Engineer: The target is a protease complex subunit PrcB family protein from Flavobacterium.

Target sequence: MKKHTLFFCMMIVLLSCSNDTNNTITANTNEPILIVKGILNYNTVFGQENMVIATNTEWQALIASMQSINENVIDDFTETTIDFEAYMVIAVFDIKNSTTSIDITSVTENDNNIVISVDNLNIGITQDVAHPYHIIKIRKSSKPIVFE

Starting minibinder sequence: MSREEMIEKTEFLIESVVAIIPTLIPMRKAAREEGDSELADETQELIMEALRILSRLVRLLRYLRQ

Predicted structure:
Amino acid sequence: MKKHTLFFCMMIVLLSCSNDTNNTITANTNEPILIVKGILNYNTVFGQENMVIATNTEWQALIASMQSINENVIDDFTETTIDFEAYMVIAVFDIKNSTTSIDITSVTENDNNIVISVDNLNIGITQDVAHPYHIIKIRKSSKPIVFE
Amino acid sequence: MSREEMIEKTEFLIESVVAIIPTLIPMRKAAREEGDSELADETQELIMEALRILSRLVRLLRYLRQ
């Protein structure tokens, strides 16, 4: 029995099946990868609600500001080291009178731009001020980023 | 000084301010756990000043990169 031969043939079949079925479904080639969602105890220091982060310097600044607000926030991150040669970070922040989420609902790459759709999908009922956030990474691009 | 040199110096300043924050956070935490409210308040105020400077520097960097 040749277990390595069966495994190798399995891998070849998977690769062969992947390229012919996509003509009827347009896939978004710049798929968002979640880093973190949550709520900060108060606002970030940058004064911006929508951020495009393309450098480690800006990324470390955002992390430090979030850690100063929520000391354990890094525990929620799926990753903290980002390869900015391959990726860039999209971060959105909001201020609500309730525990309401901020959601990146789609990332759409067009010929001349990338459109980031943002909404509040989960409306809270508390009376506390909340500062929700949603942070993703996408493939690095030189196209302008537009938030809607 | 060139625009590129200003960018490099602004990045250096950001990195310097960022380094202050993780030093102060464990001091604030320790002060809170010990019930030393004066130390907790002082470390909190230093963190807030660092964050204000950081916000201004990031805005400056983005302006310089336009």

Analyst: All structures here are computed models of binder and target together, so the outcomes are predictions, not measurements.

Engineer: Suppose someone changes the binder's R to L at position 62. Is that an upgrade for binding?

Analyst: No, a large predicted downgrade. Binder R62, on helix 2, forms a salt bridge with target E58. Leucine has no charge to pair with that glutamate, which may be why the candidate finds no reliable placement on the target.

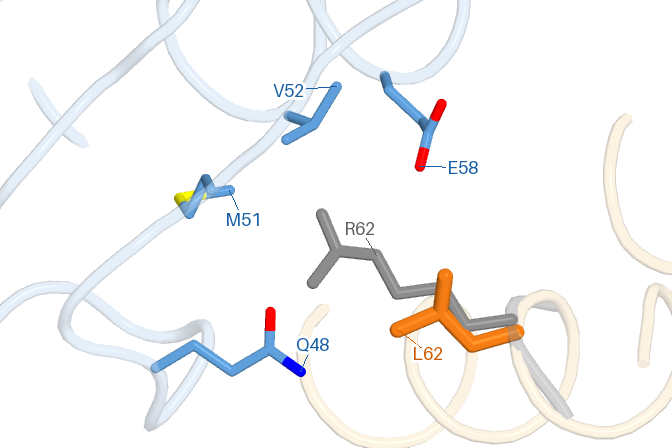
R to L at position 62, overlaid on the earlier pose near target V52 and E58, with the old side chain gray, the new one orange and target residues blue. These views use one predicted model apiece and draw its polar contacts as dashes; the text counts only contacts that most of the models share.

Engineer: Can a candidate with E to D at position 11 and I to Y at position 25 out-bind the starting design?

Analyst: No, it is predicted to fall far short. On helix 1, binder E11 only grazes target T57, while I25 rests against target Q67, S68 and E71. No dependable pose remains. The bulky tyrosine is the likelier cause, though this pair cannot separate the edits.

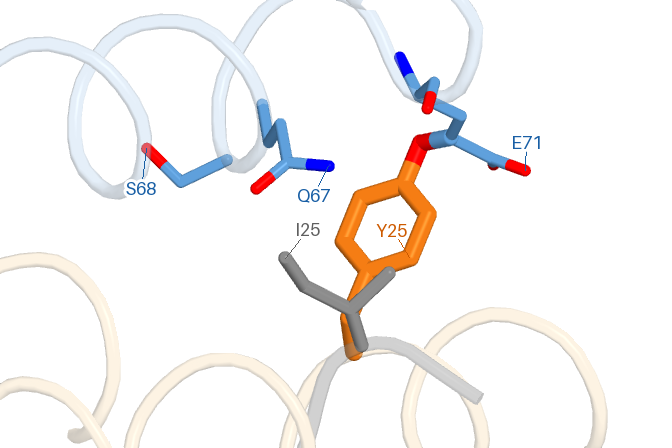
I to Y at position 25, beside target Q67, S68 and E71.

Engineer: With R to Y at position 62 and R to H at position 65, would you call the binder stronger or weaker?

Analyst: Much weaker, by prediction. Both binder arginines form salt bridges with target E58, and without them the binding arrangement is uncertain. Tyrosine is neutral and histidine mostly so, probably leaving that acid without a charged partner.

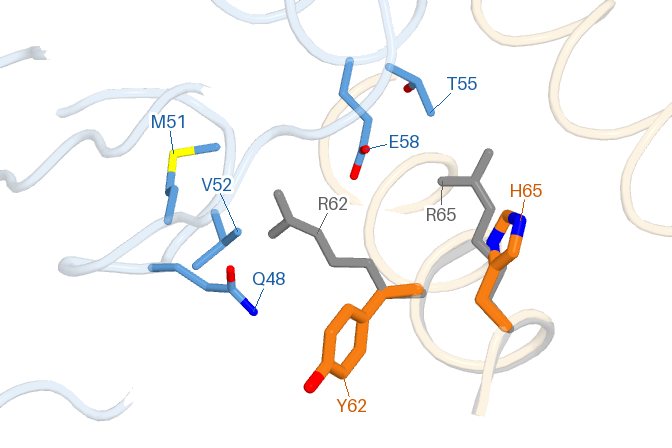
R to Y at position 62 and R to H at position 65, overlaid on the earlier pose near target T55 and E58.

Engineer: If I drop R to A at position 59 from the panel, am I missing a better binder?

Analyst: No, predicted binding is about the same. Neither residue keeps a lasting contact with the target, so this arginine seems dispensable. The starting design remains the current lead.

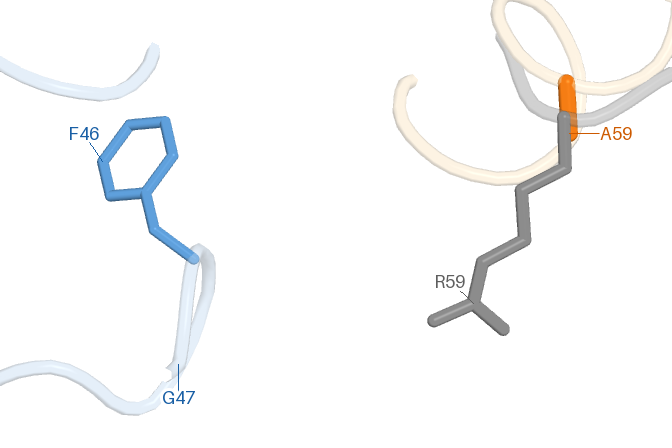
R to A at position 59, with target F46 and G47.

Engineer: Do L to D at position 51 and V to A at position 58 make the binder stickier?

Analyst: No, far less sticky in the model. Binder L51 nestles among target V45, S65 and S68, and binder V58 lies against target F46. The candidate has no convincing pose. Burying a charge is costly and alanine offers less packing surface, so either edit could contribute.

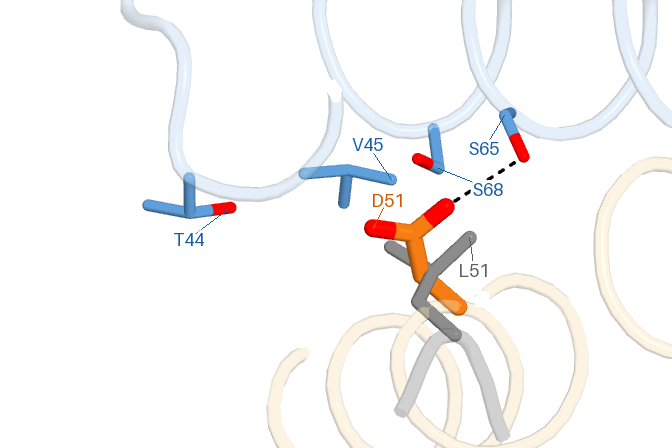
L to D at position 51, with target V45, S65 and S68.

Engineer: Suppose I to Y at position 25 goes in alone. Is that an upgrade?

Analyst: No, a steep predicted downgrade. Isoleucine's packing against target Q67, S68 and E71 gives way to an uncertain pose, so this edit does harm even with position 11 untouched. The ring is probably too large for the space.

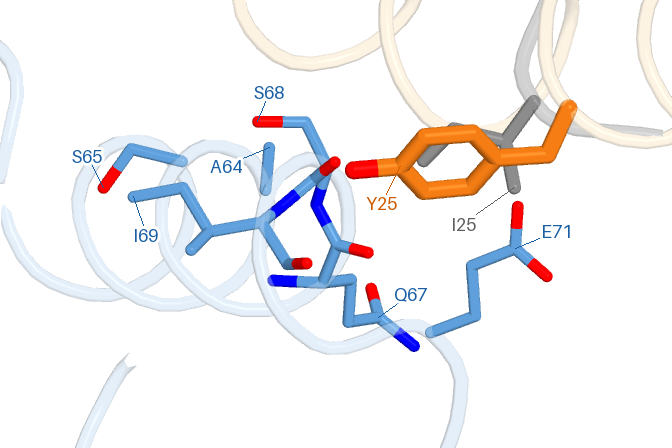
I to Y at position 25, overlaid on the earlier pose near target Q67, S68 and E71.

Engineer: Can I to L at position 21 with M to Q at position 48 out-bind the current lead?

Analyst: Yes, it is predicted to, and both edits carry forward. Binder L21 sits against target A64, as isoleucine does. Binder M48 has no stable contact, whereas Q48 brushes target Y42, T44 and V45. Elsewhere, binder Q44 gains a hydrogen bond to target Y42, and binder V18 trades target Q60 for A64. Glutamine may suit that partly polar loop, but neither edit can take sole credit.

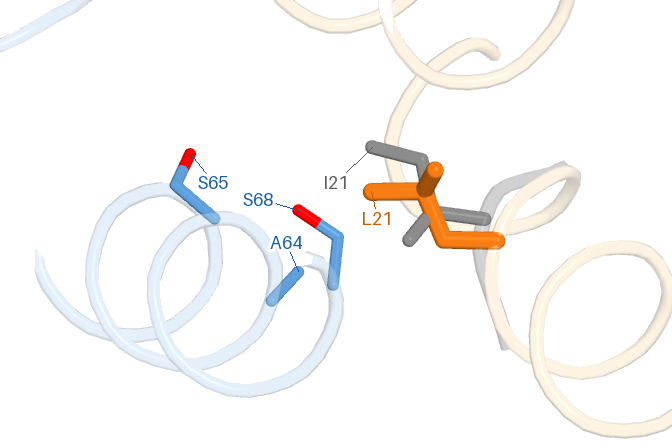
I to L at position 21, with target A64, S65 and S68.

Engineer: If R to E at position 52 is added, is the result stronger or weaker?

Analyst: Stronger, by prediction, and it becomes the current lead. Binder R52 only skims target V45, and E52 has no persistent contact. The contacts don't explain this gain.

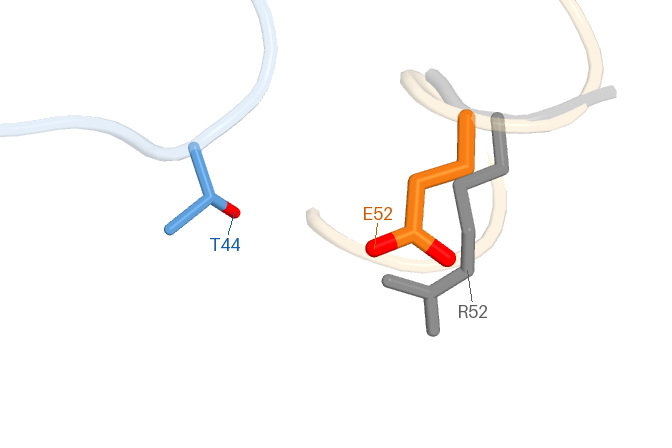
R to E at position 52, with target T44.

Engineer: Would dropping the candidate with L to I at position 21 and Q to E at position 48 mean missing a better binder?

Analyst: No, drop it; predicted binding declines sharply. In the current lead, binder Q48 hydrogen-bonds to target T44, while E48 holds no contact. Position 21 still meets target A64 and binder V18 regains target Q60, but binder E15 loses its hydrogen bond to target T57. Replacing an amide that donates hydrogen bonds with a charged acceptor is a plausible cause, though not an isolated one.

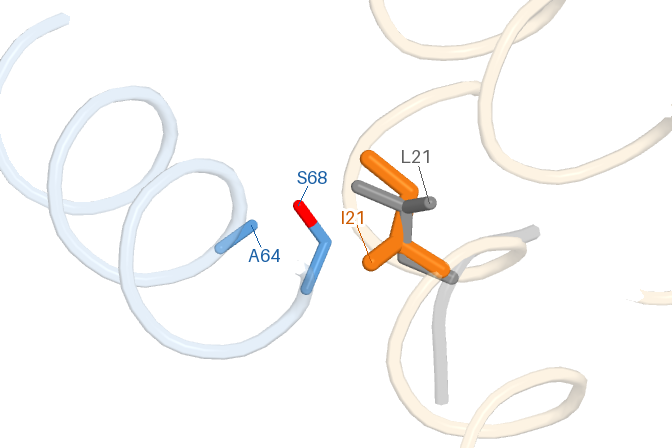
L to I at position 21, with target A64 and S68.

Engineer: Do E to N at position 15 and R to H at position 28 make it stickier?

Analyst: No, it is expected to be much less sticky. Binder E15 hydrogen-bonds to target T57, and binder R28 both hydrogen-bonds to the backbone of target S68 and pairs with target E71. The candidate cannot be placed with confidence, perhaps because the shorter replacements lack the reach and charge.

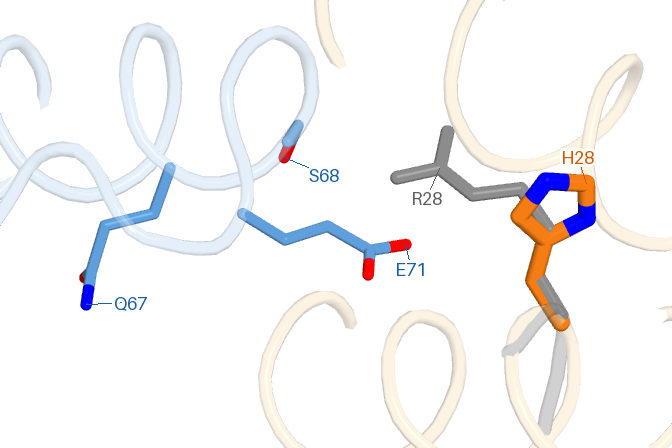
R to H at position 28, overlaid on the earlier pose near target S68 and E71.

Engineer: Suppose someone swaps V to I at position 18 and R to N at position 62. An upgrade?

Analyst: No, a large computed downgrade. Binder V18 fits against target A61 and A64, and binder R62 pairs with target E58; the candidate has no trustworthy pose. Isoleucine might crowd the alanines, but losing the arginine could be enough, as the earlier leucine edit suggests.

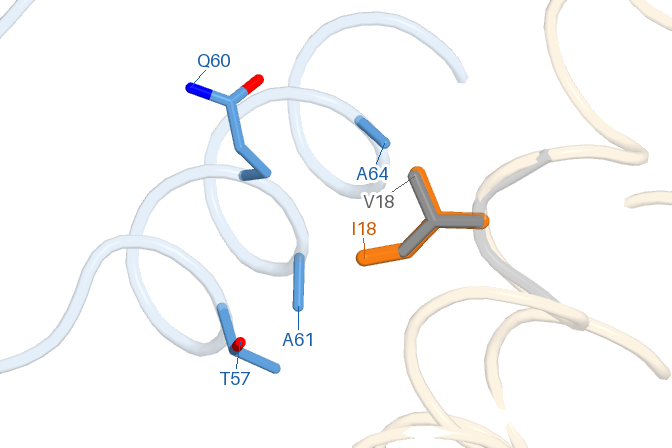
V to I at position 18, overlaid on the earlier pose near target A61 and A64.

Engineer: Can V to N at position 18 with R to K at position 62 out-bind the current lead?

Analyst: No, it falls far short in the prediction, with no settled pose. Asparagine brings a polar amide to the methyl groups of target A61 and A64. Lysine keeps a charge for target E58 but has different reach and geometry. Either could be responsible.

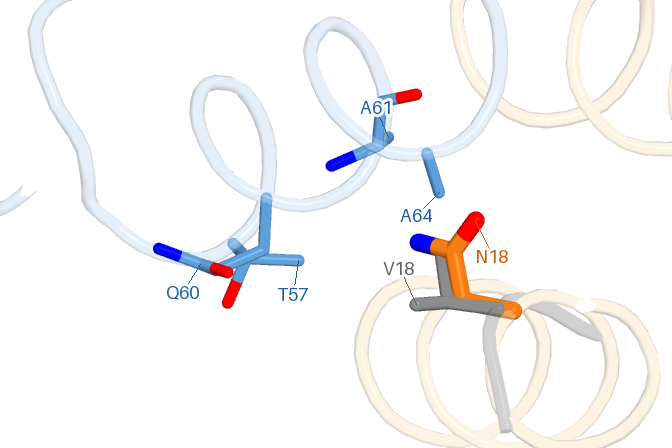
V to N at position 18, overlaid on the earlier pose near target T57, Q60, A61 and A64.

Engineer: With K to A at position 9 and P to L at position 22, is the binder stronger or weaker?

Analyst: Stronger in the model, making this the current lead. Position 9 has no steady contact either way. Nor does binder P22, but L22 packs against target A64. Added nonpolar contact and removing a proline from helix 1 may both help, though the edits are not separated. Binder E15 loses its hydrogen bond to target T57, so that bond appears dispensable.

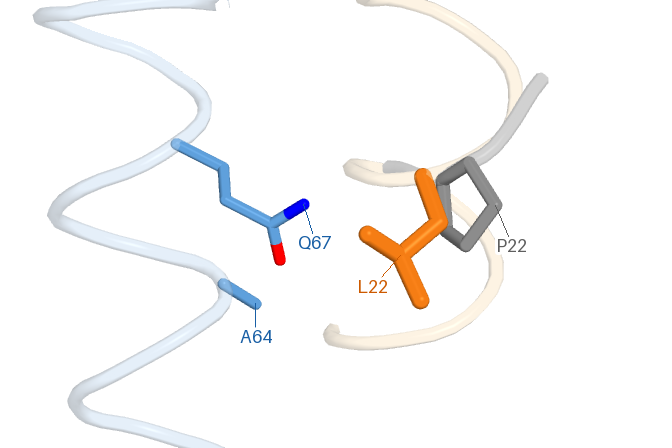
P to L at position 22, with target A64 and Q67.

Engineer: If I leave out K to Q at position 29, do I miss a better binder?

Analyst: No, it is expected to bind about the same. Both residues only graze target E71. Binder R28 gains packing against that glutamate and binder R65 a hydrogen bond to target T55, without evident benefit. The edit is not kept.

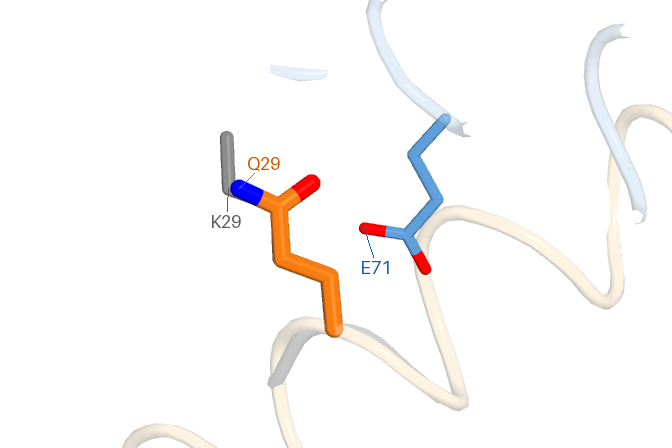
K to Q at position 29 near target E71, with the old binder overlaid on the new pose.

Engineer: Does R to L at position 65 make the binder stickier?

Analyst: No, about equally sticky by prediction, so the current lead stands. The salt bridge to target E58 goes, binder L65 lightly touches target T55, and binder L61 gains packing against target T57. That packing may compensate, or the bridge may matter little.

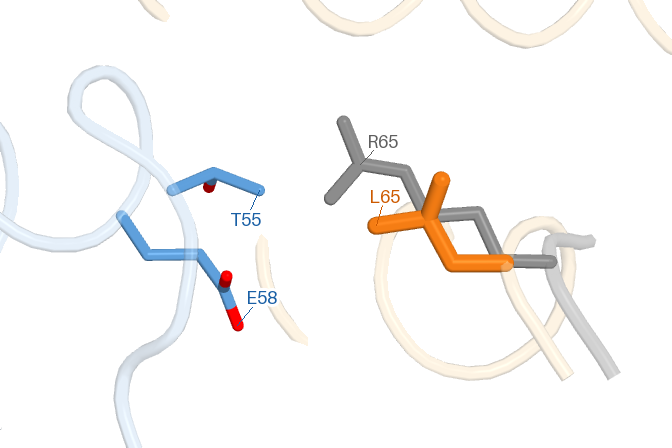
R to L at position 65, with target T55 and E58.

Engineer: Suppose it is R to V at position 65. Is that an upgrade?

Analyst: No, the prediction is more of a wash, and arginine stays. Valine loses the bridge and makes no regular contact, with nothing gained elsewhere. Binder R62 seems to be partner enough for target E58.

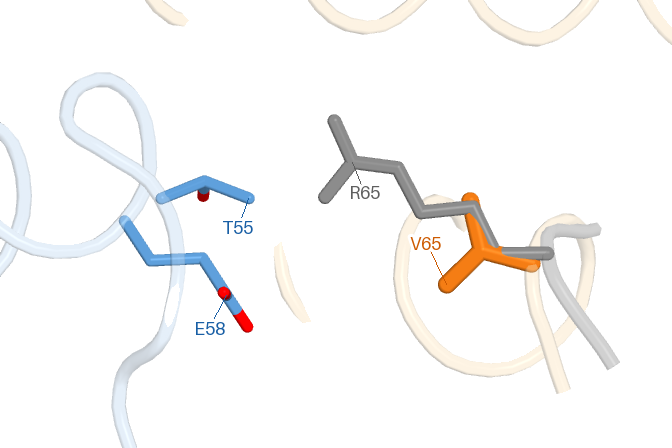
R to V at position 65, with target T55 and E58.

Engineer: Can K to D at position 29 with L to H at position 51 out-bind the current lead?

Analyst: No, its predicted binding falls far short, and its placement is unreliable. Polar histidine may fit poorly where leucine meets target V45, S65 and S68. Aspartate may also repel target E71, which binder K29 brushes.

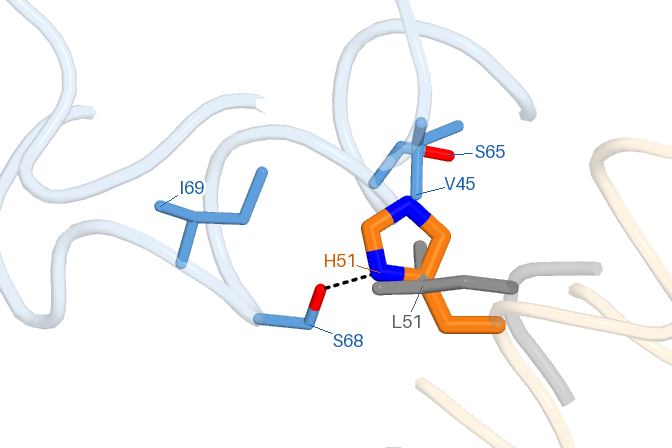
L to H at position 51, with target V45, S65 and S68.

Engineer: With V to N at position 18 and R to V at position 62, is it stronger or weaker?

Analyst: Much weaker, as computed, with no credible pose. The edits remove both a nonpolar partner for target A61 and A64 and a positive charge for target E58. Their separate costs are unknown.

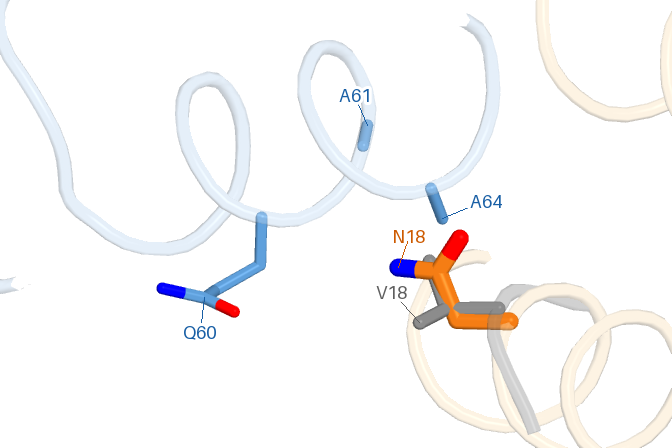
V to N at position 18, overlaid on the earlier pose near target Q60, A61 and A64.

Engineer: Which design comes out best overall?

Analyst: The one carrying K to A at position 9, I to L at position 21, P to L at position 22, M to Q at position 48 and R to E at position 52. It is predicted to bind far better than the start, with a confidently modelled interface.

Final sequence: MSREEMIEATEFLIESVVAILLTLIPMRKAAREEGDSELADETQELIQEALEILSRLVRLLRYLRQ

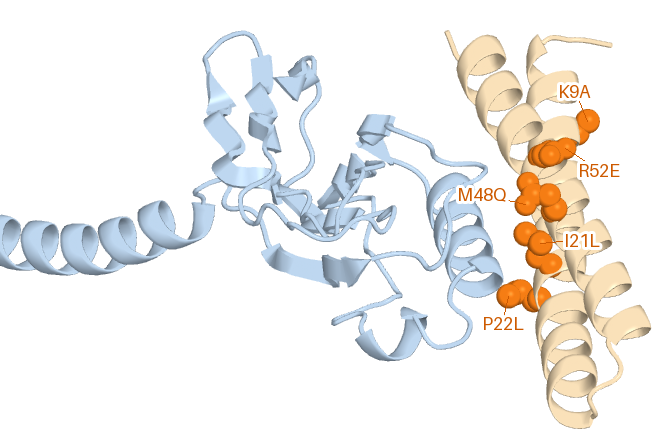
The whole final complex, with the target pale blue, the binder pale orange and side chains that differ from the start as orange spheres.

Engineer: What does this target want from a binder?

Analyst: The predictions favor aliphatic side chains along the target's helix. Binder V18, L21 and L22 gather around target A64, binder I14 and L54 meet target T57 and A61 respectively, and binder I25 and L51 both lie against target S68. Polar partners complete the site: binder R62 for target E58, binder R28 and R32 for target E71, and the neutral amide of binder Q48 for target T44. Glutamate is favored over arginine at binder position 52 for unclear reasons, while positions 29, 59 and 65 tolerate the neutral replacements tried alone.

The clearest things to avoid are tyrosine at position 25 and giving up arginine at 62. Polar residues at 18 or 51, glutamate at 48 and histidine at 28 also look unfavorable, though those predictions come only from paired edits.